A phenylalanine on one of the target's helices marks the site, with a second phenylalanine, an arginine and several alanines nearby. Another helical stretch adds an aspartate, a glutamine and more small hydrophobic groups. The target is a DUF2288 domain-containing protein from Burkholderiales, possibly just one domain of it, and the binder is a nanobody.

Here is the target: MSKLQLTATDILRSRLNQETARLPFAELFRHFAAGSVVLVADGLDLVEVAVQFSQDNKTQVAQWMESGKIARASDQDAQKWVDQAQELWAVVVSPWVLVQENKASA

And here is the starting nanobody: QVQLQESGGGLVQAGGSLRLSCAASGNPFSIKYTGWYRQAPGKEREFVAAISRRSIKAYADSVKGRFTISRDNAKNTVYLQMNSLKPEDTAVYYCASDVYDYWGQGTQVTVSS

A model of the two together, with the target as the first chain:
């Protein structure tokens, strides 16, 4: 039943999952203003995206950016989140703050 | 390079109003974010309100509808208009920006019952 030993990636994934939190956008606002907030589309697993950022997978990140599955948060995003008092799922992979509106599972 | 100066605090009765100012000097055009925070004795510093350079505004739930943040770009100053003040608003109020990791001495706001 299950593994006898976790890989380095499994350990990283577990840590990033534990560090993922649901926060009001107001607490993320300064990161948005600095251009550091990245919005992750609902179809992606936020923690898996954080793993790829942490591992500096430039090819995968570029593909997500190009296809629009991730993007830096826009002024329209920020205005919506302010207007709705929105909470976001967030994880820090310095210098980025990755956010998602609807996390499928914890 | 950028310096922030808080002012406008004082003693006010519950239900009253105060206007706090955060004046920027140095190179204020680099500022993308200005935020107000407050700290009451024995409590952690908490977010109050913020404004981006493009005037997107955010407020803590505890102050929505009572406090208004604004900016006067000609004076490089951000204001916090505080109306309907309550004793629980009593705190030292600090302004901060994204340019420096700076917390000044703050300005004391005391709301008496």
């Amino acid at each position: 039943m299950s593994k006898l030993q976790l890989t380095a990636t499994d350990i990283l994934r577990s840590r990033l999952n534990q560090e993922t939190a649901r926060l009001p956008f107001a607490e993320l606002f300064r990161h948005f203003a600095a251009g550091s907030v990245v919005l992750v589309a609902d179809g992606l697993d936020l923690v898996e995206v954080a793993v790829q950022f942490s591992q500096d997978n430039k090819t995968q990140v570029a593909q997500w950016m190009e296809s629009g599955k991730i993007a830096r948060a826009s002024d329209q995003d920020a205005q919506k989140w302010v207007d709705q008092a929105q909470e976001l799922w967030a994880v820090v992979v310095s210098p980025w703050v990755l956010v998602q509106e609807n996390k499928a599972s914890a | 390079q950028v310096q922030l100066q808080e002012s406008g605090g004082g003693l006010v009765q519950a239900g009253g109003s105060l206007r706090l100012s955060c004046a920027a000097s140095g190179n204020p055009f680099s500022i993308k974010y200005t935020g107000w925070y407050r700290q009451a004795p024995g409590k952690e510093r908490e977010f109050v309100a913020a404004i981006s350079r493009r005037s997107i505004k955010a407020y803590a739930d505890s102050v929505k509808g009572r406090f208004t943040i604004s900016r006067d770009n000609a004076k490089n100053t951000v204001y916090l208009q505080m109306n309907s003040l309550k004793p629980e608003d009593t705190a030292v109020y600090y302004c901060a920006s994204d340019v420096y990791d700076y917390w000044g001495q703050g300005t004391q706001v005391t709301v008496s019952s």

Every structure and every change in binding we discuss is computed, and none is measured. Numbering runs sequentially along each chain rather than by an antibody scheme. Replacements are always in the binder, and each round is compared with the baseline, the best design so far. We begin with a nanobody that the prediction cannot place on the target with confidence.

After changing serine 52 to threonine, isoleucine 56 to valine and lysine 57 to threonine, does the binder attach better? Yes, it is predicted to attach far better. These CDR2 residues now have definite places. Thr52 rests against the target's Phe29, Phe32 and Ala33. Val56 bridges the two helical stretches, touching both phenylalanines as well as Asp75, Ala78 and Gln79, while residue 57 makes a backbone hydrogen bond to Gln79. Compact, branched side chains plausibly suit this surface, though we cannot divide the credit. All three replacements enter the baseline.

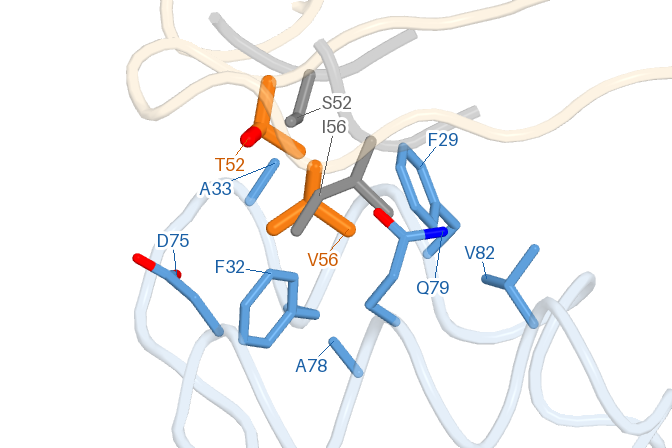
Isoleucine 56 to valine and serine 52 to threonine beside the target's Phe29, Phe32 and Gln79, with old side chains gray, new ones orange and target residues blue. Dashes in these pictures mark polar contacts in a single prediction; the description keeps to bonds found in a majority of the models.

Would serine 55 to asparagine, valine 56 to isoleucine and threonine 57 to isoleucine compromise the hold? Yes, the predicted hold is much weaker. Residue 56 keeps only the target's Phe29 and Asp75, residue 57 trades its hydrogen bond for a graze of Val82, and residue 55 loses its faint touch on Gln79. Even the binder's unchanged Thr52 leaves the target's Phe32, which suggests that the bulkier loop sits differently. The baseline stands.

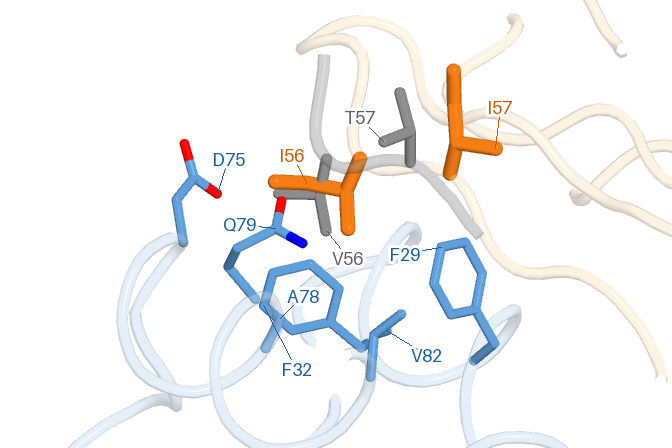
Valine 56 to isoleucine and threonine 57 to isoleucine, with the target's Phe29, Asp75, Gln79 and Val82.

Would tyrosine 33 to glycine, threonine 57 to serine and serine 97 to asparagine help or hurt? They hurt badly in the prediction, leaving no reliable placement. In the baseline, Tyr33 of CDR1 lies against the target's Phe29 and Arg30, and Ser97 of CDR3 just brushes Arg30. Glycine has no side chain to cover that surface, a plausible cost, but the other two replacements may share the blame. We keep none of them.

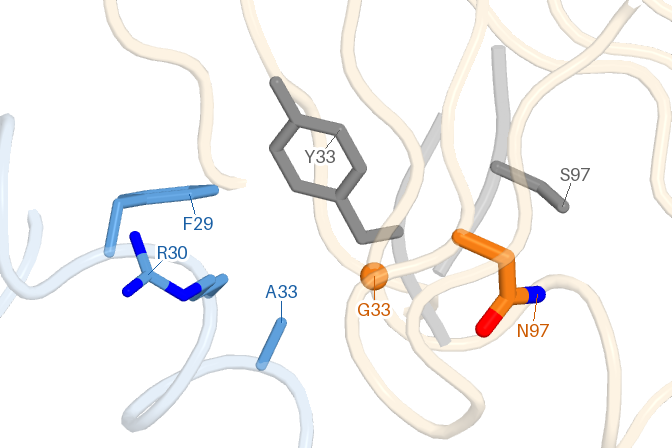
Tyrosine 33 to glycine and serine 97 to asparagine, near the target's Phe29, Arg30 and Ala33.

Does the binder attach better with valine 56 to isoleucine, alanine 58 to asparagine and tyrosine 100 to aspartate? No, it is expected to attach less well. Isoleucine again fails to reach the target's Ala78 and Gln79, and the hydrogen bond from the binder's residue 57 disappears. Ala58 touches the target's Phe29 and Val82, whereas polar asparagine keeps only Phe29. Residue 100 has no lasting contact either way, so the trouble probably lies in CDR2. The baseline is unchanged.

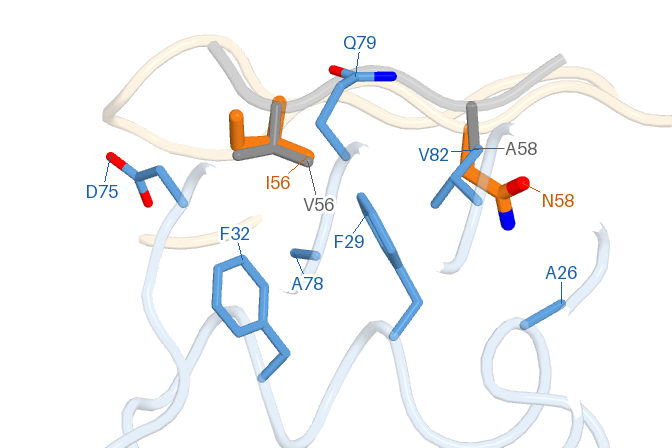
Valine 56 to isoleucine and alanine 58 to asparagine, with the target's Phe29, Ala78, Gln79 and Val82.

Are lysine 32 to arginine, tyrosine 33 to isoleucine and alanine 50 to tryptophan likely to compromise the hold? Yes, severely, according to the model, which no longer settles on a pose. The baseline's Lys32 leans on the target's Ala34, while Tyr33 and Ala50 both meet Phe29. Tryptophan in place of a methyl group could crowd that ring, although this round cannot single it out. We set all three aside.

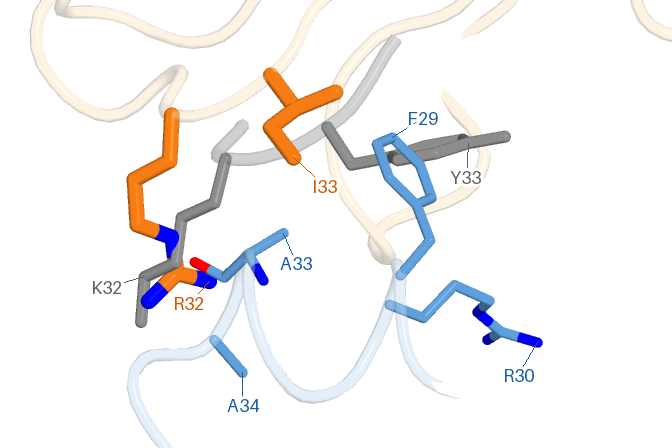
Tyrosine 33 to isoleucine and lysine 32 to arginine, beside the target's Phe29, Arg30, Ala33 and Ala34.

Does tyrosine 33 to glutamine, by itself, help or hurt? Neither, really, as predicted binding stays about level. Glutamine keeps the contacts with the target's Phe29 and Arg30 and adds Ala33, and the binder's Val99 comes to rest on Arg30. Evidently this position can do without an aromatic ring, and extra contacts need not bring a gain. Tyrosine stays for now.

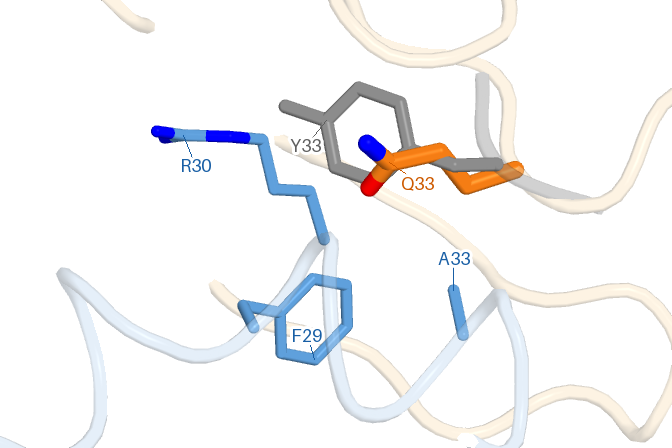
Tyrosine 33 to glutamine, with the target's Phe29, Arg30 and Ala33.

Can we expect better attachment from alanine 58 to glycine, serine 97 to aspartate and aspartate 101 to leucine? No, the computed attachment is far worse, with no dependable pose. The baseline's Asp101 forms a salt bridge with the target's Arg30, which leucine cannot do, and a new aspartate at 97 does not rescue the design. Glycine also removes the methyl group that meets the target's Phe29 and Val82. Either loss could matter, and we retain the baseline.

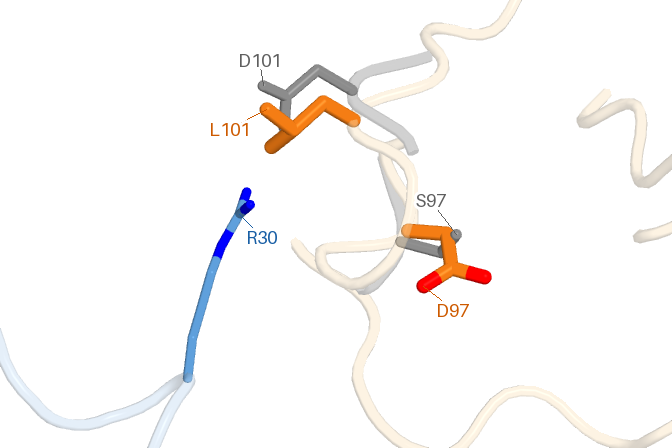
Aspartate 101 to leucine and serine 97 to aspartate near the target's Arg30, with the variant laid onto the earlier design's pose.

Would tyrosine 33 to phenylalanine, alanine 50 to leucine and serine 97 to leucine compromise the hold? Very likely, since predicted binding falls sharply and the placement becomes uncertain. All three positions face the target's Phe29 or Arg30. Enlarging two small residues while keeping a ring at 33 might overfill the space, but we have no trustworthy structure to check. Nothing is carried forward.

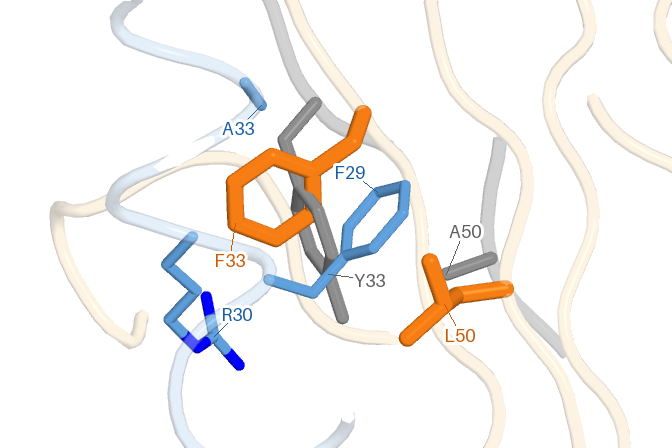
Tyrosine 33 to phenylalanine and alanine 50 to leucine, by the target's Phe29, Arg30 and Ala33.

Will arginine 54 to glutamine help or hurt the interaction? It is predicted to hurt greatly, and the binder loses its defined position. Arg54 in CDR2 lies against the target's Asp75 and forms a salt bridge with it, which neutral glutamine cannot reproduce. That may contribute in this design, but one replacement cannot distinguish a need for charge from a poor fit of glutamine. The baseline keeps its arginine.

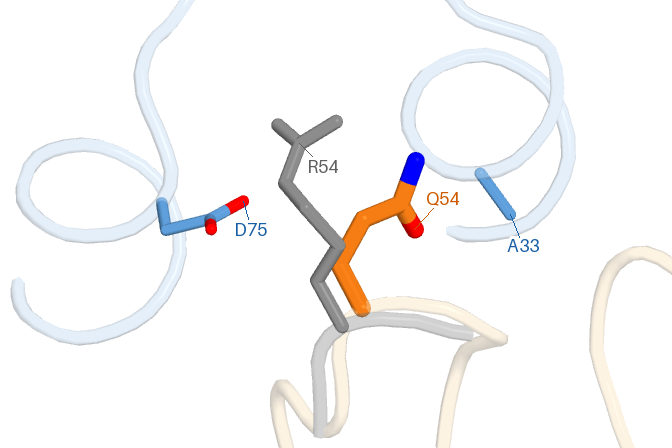
Arginine 54 to glutamine, with the target's Ala33 and Asp75.

Does the binder attach better after tyrosine 33 to alanine, valine 56 to tyrosine and threonine 57 to proline? No, the prediction is far worse and offers no convincing pose. Alanine shortens the reach toward the target's Phe29 and Arg30, and tyrosine puts a large ring where valine nestles between helices. Proline restricts the backbone and lacks an amide hydrogen, just where the loop bonds to the target's Gln79. Any of these could be responsible, and all are dropped.

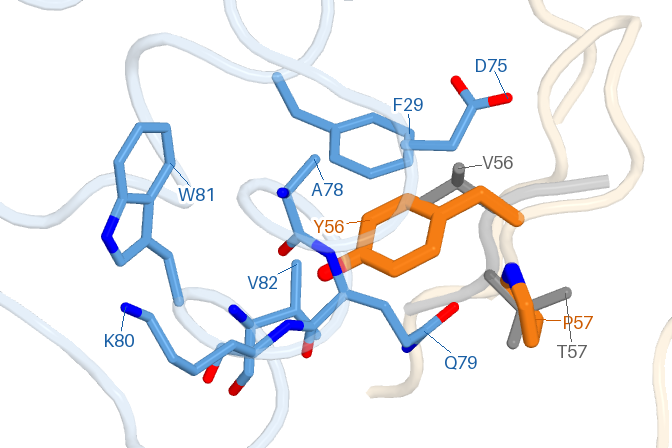
Valine 56 to tyrosine and threonine 57 to proline near the target's Phe29, Asp75 and Gln79, with the variant laid onto the earlier design's pose.

Would tyrosine 33 to leucine compromise the hold? Unlikely; the hold is predicted to tighten. Leucine preserves the contacts with the target's Phe29 and Arg30 and adds Ala33. Remember that glutamine reaches the same three residues without benefit. The difference is presumably in the quality of the fit, with leucine offering a nonpolar surface to a ring, a methyl group and the hydrocarbon stem of arginine. Leu33 joins the baseline.

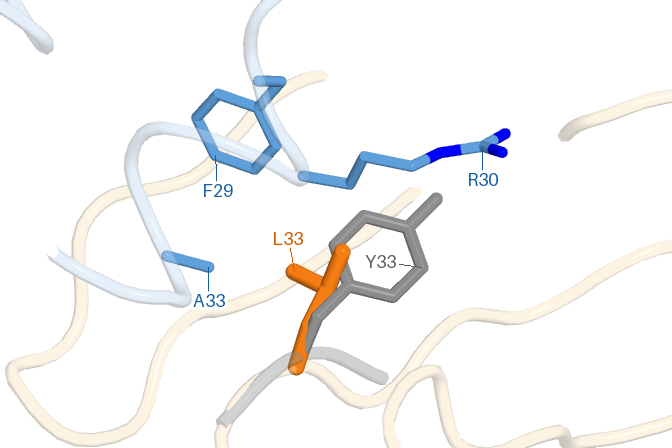
Tyrosine 33 to leucine, beside the target's Phe29, Arg30 and Ala33.

Would valine 99 to glycine help or hurt? Neither, as far as the prediction can tell. This CDR3 valine has no consistent contact in the baseline, and glycine only skims the target's Arg30, so little is lost or gained. We stay with the baseline.

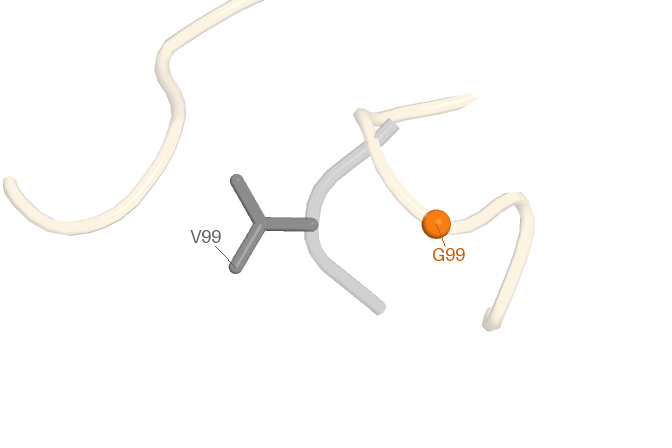
Valine 99 to glycine, with the old binder laid onto the new pose and no target residue close enough to draw.

Is attachment better with alanine 50 to leucine, threonine 52 to methionine and threonine 57 to methionine? No, modelled attachment is about as before. Leu50 presses on the target's Phe29, which alanine now only grazes. Met52 keeps both phenylalanines but loses Ala33, and Met57 preserves the bond to Gln79, as a backbone interaction can.

Elsewhere, the binder's Lys32 gains the target's Ala33, and its Arg53 settles against Phe32 and hydrogen bonds to that residue's backbone. Meanwhile the binder's Val56 leaves Phe29, and its Arg54 loses Asp75, salt bridge included. Gains and losses appear to cancel, and the baseline remains.

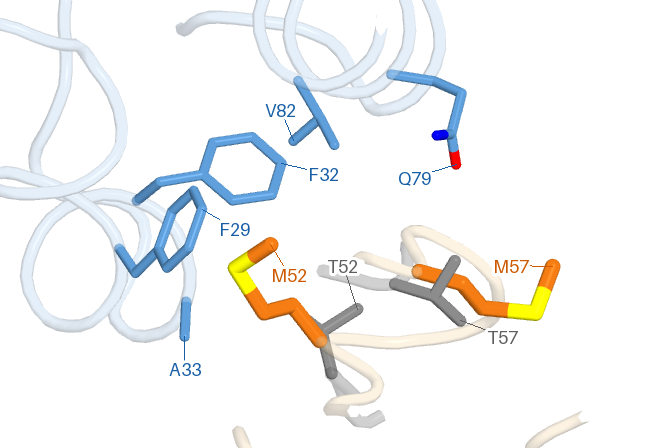
Threonine 52 to methionine and threonine 57 to methionine, with the target's Phe29, Phe32, Ala33 and Gln79.

Is threonine 52 to tryptophan likely to compromise the hold? Yes, the computed hold is far poorer, and no credible pose survives. Threonine fits against the target's Phe29, Phe32 and Ala33. Flexible methionine is accommodated here in the company of other replacements, but a rigid double ring is probably too much. Thr52 stays.

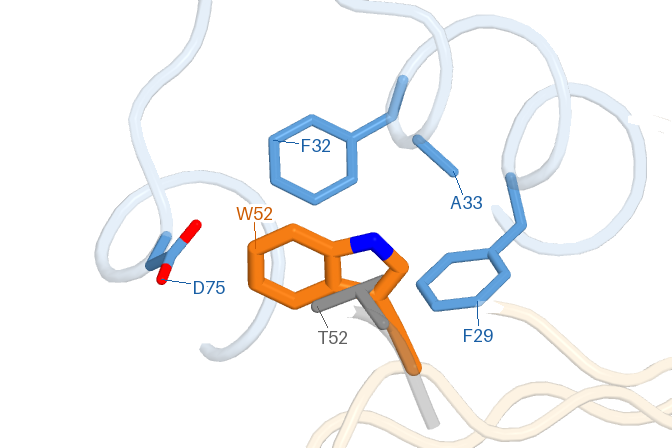
Threonine 52 to tryptophan, among the target's Phe29, Phe32, Ala33 and Asp75.

Do arginine 54 to glycine, alanine 58 to leucine and valine 99 to glycine help or hurt? They help, in the prediction. Leu58 keeps the target's Phe29 and Val82 and extends to Ala26, covering more hydrophobic surface. Gly54 gives up the salt bridge and scarcely meets Asp75, so that charge pair is dispensable here. Perhaps glycine's flexibility suits the loop in a way glutamine does not. Gly99 again just skims the target's Arg30 and makes no difference alone, so the gain probably comes from 58, 54 or both. All three enter the baseline.

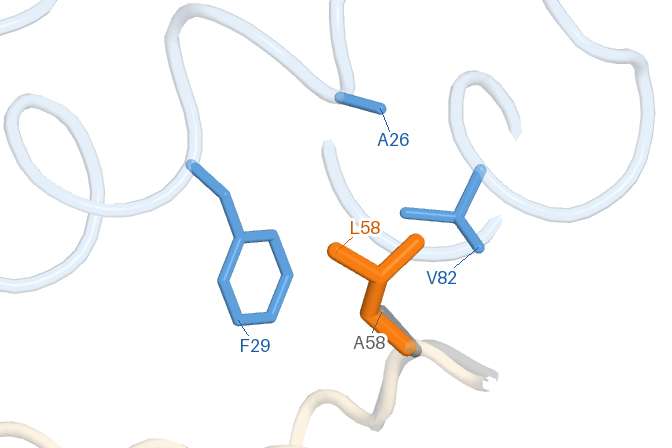
Alanine 58 to leucine, with the target's Ala26, Phe29 and Val82.

Does the binder attach better after threonine 34 to serine, serine 55 to glycine and tyrosine 100 to aspartate? No, predicted attachment is much the same. Residues 34 and 100 stay out of steady contact, and residue 55 only brushes the target's Gln79 in either form. Such peripheral positions seem to tolerate change without rewarding it. We adopt none of these.

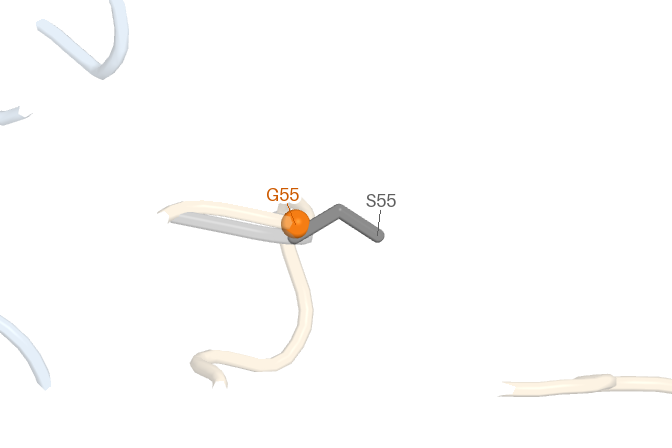
Serine 55 to glycine, with no target residue near enough to be drawn.

Would threonine 34 to serine alone compromise the hold? Unlikely; the modelled hold stays about the same. Neither side chain engages the target consistently, even though the binder's neighbouring Leu33 does. The baseline keeps threonine.

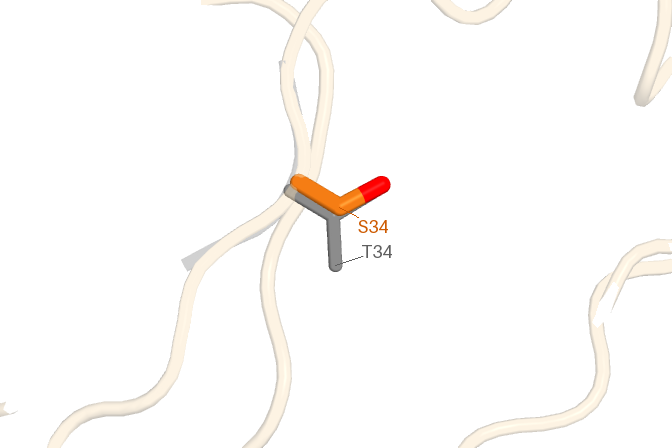
Threonine 34 to serine, with no target residue close enough to appear.

Would threonine 52 to alanine, leucine 58 to phenylalanine and tyrosine 100 to arginine help or hurt? They are predicted to hurt a great deal, leaving the pose unresolved. Alanine offers less surface to the target's Phe29, Phe32 and Ala33, while phenylalanine may not fit where leucine meets Ala26, Phe29 and Val82. Residue 100 is a less likely culprit, having no regular contact in the baseline, but none of the three is isolated. The baseline holds.

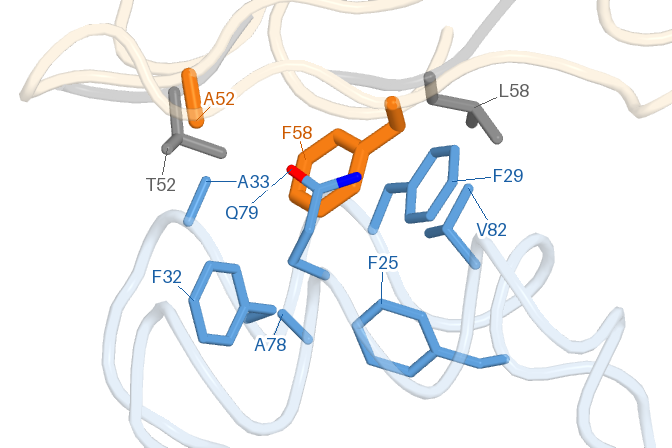
Leucine 58 to phenylalanine and threonine 52 to alanine, with the target's Phe29, Phe32, Ala33 and Val82.

The best design overall therefore carries Leu33, Thr52, Gly54, Val56, Thr57, Leu58 and Gly99. It has a confidently modelled interface and is predicted to bind far better than the start.

Its sequence is: QVQLQESGGGLVQAGGSLRLSCAASGNPFSIKLTGWYRQAPGKEREFVAAITRGSVTLYADSVKGRFTISRDNAKNTVYLQMNSLKPEDTAVYYCASDGYDYWGQGTQVTVSS

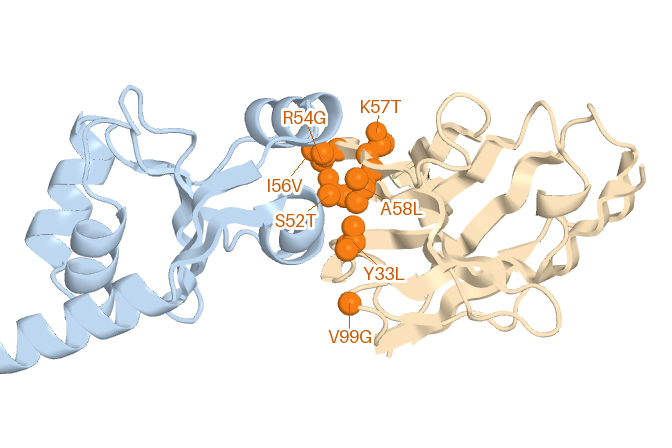
The whole final complex, with the target pale blue, the binder pale orange and the side chains that differ from the start as orange spheres.

So what does this target want? The predictions favor surrounding its Phe29 with small to medium side chains from binder positions 33, 52, 56 and 58. They favor leucine at 33, reaching the target's Arg30 and Ala33, and threonine at 52, against Phe32 and Ala33. Valine at 56 spans the helices, and leucine at 58 covers Ala26 and Val82. Position 57 supplies a backbone hydrogen bond to the target's Gln79, which threonine and methionine both allow. Of these choices, only Leu33 shows its benefit in isolation.

The predictions argue against tryptophan at 52 and glutamine at 54, although the best design manages without a salt bridge from 54. With less certainty, since the replacements come in groups, they disfavor isoleucine at 56, proline at 57, large rings at 50, 56 or 58, cutting 33 or 52 down to a very small residue, and removing the binder's Asp101, which can pair with the target's Arg30. Positions 34, 55, 99 and 100 show little to gain. Above all, the predictions favor a close, largely nonpolar fit around the target's Phe29 that leaves the CDR2 backbone within reach of Gln79.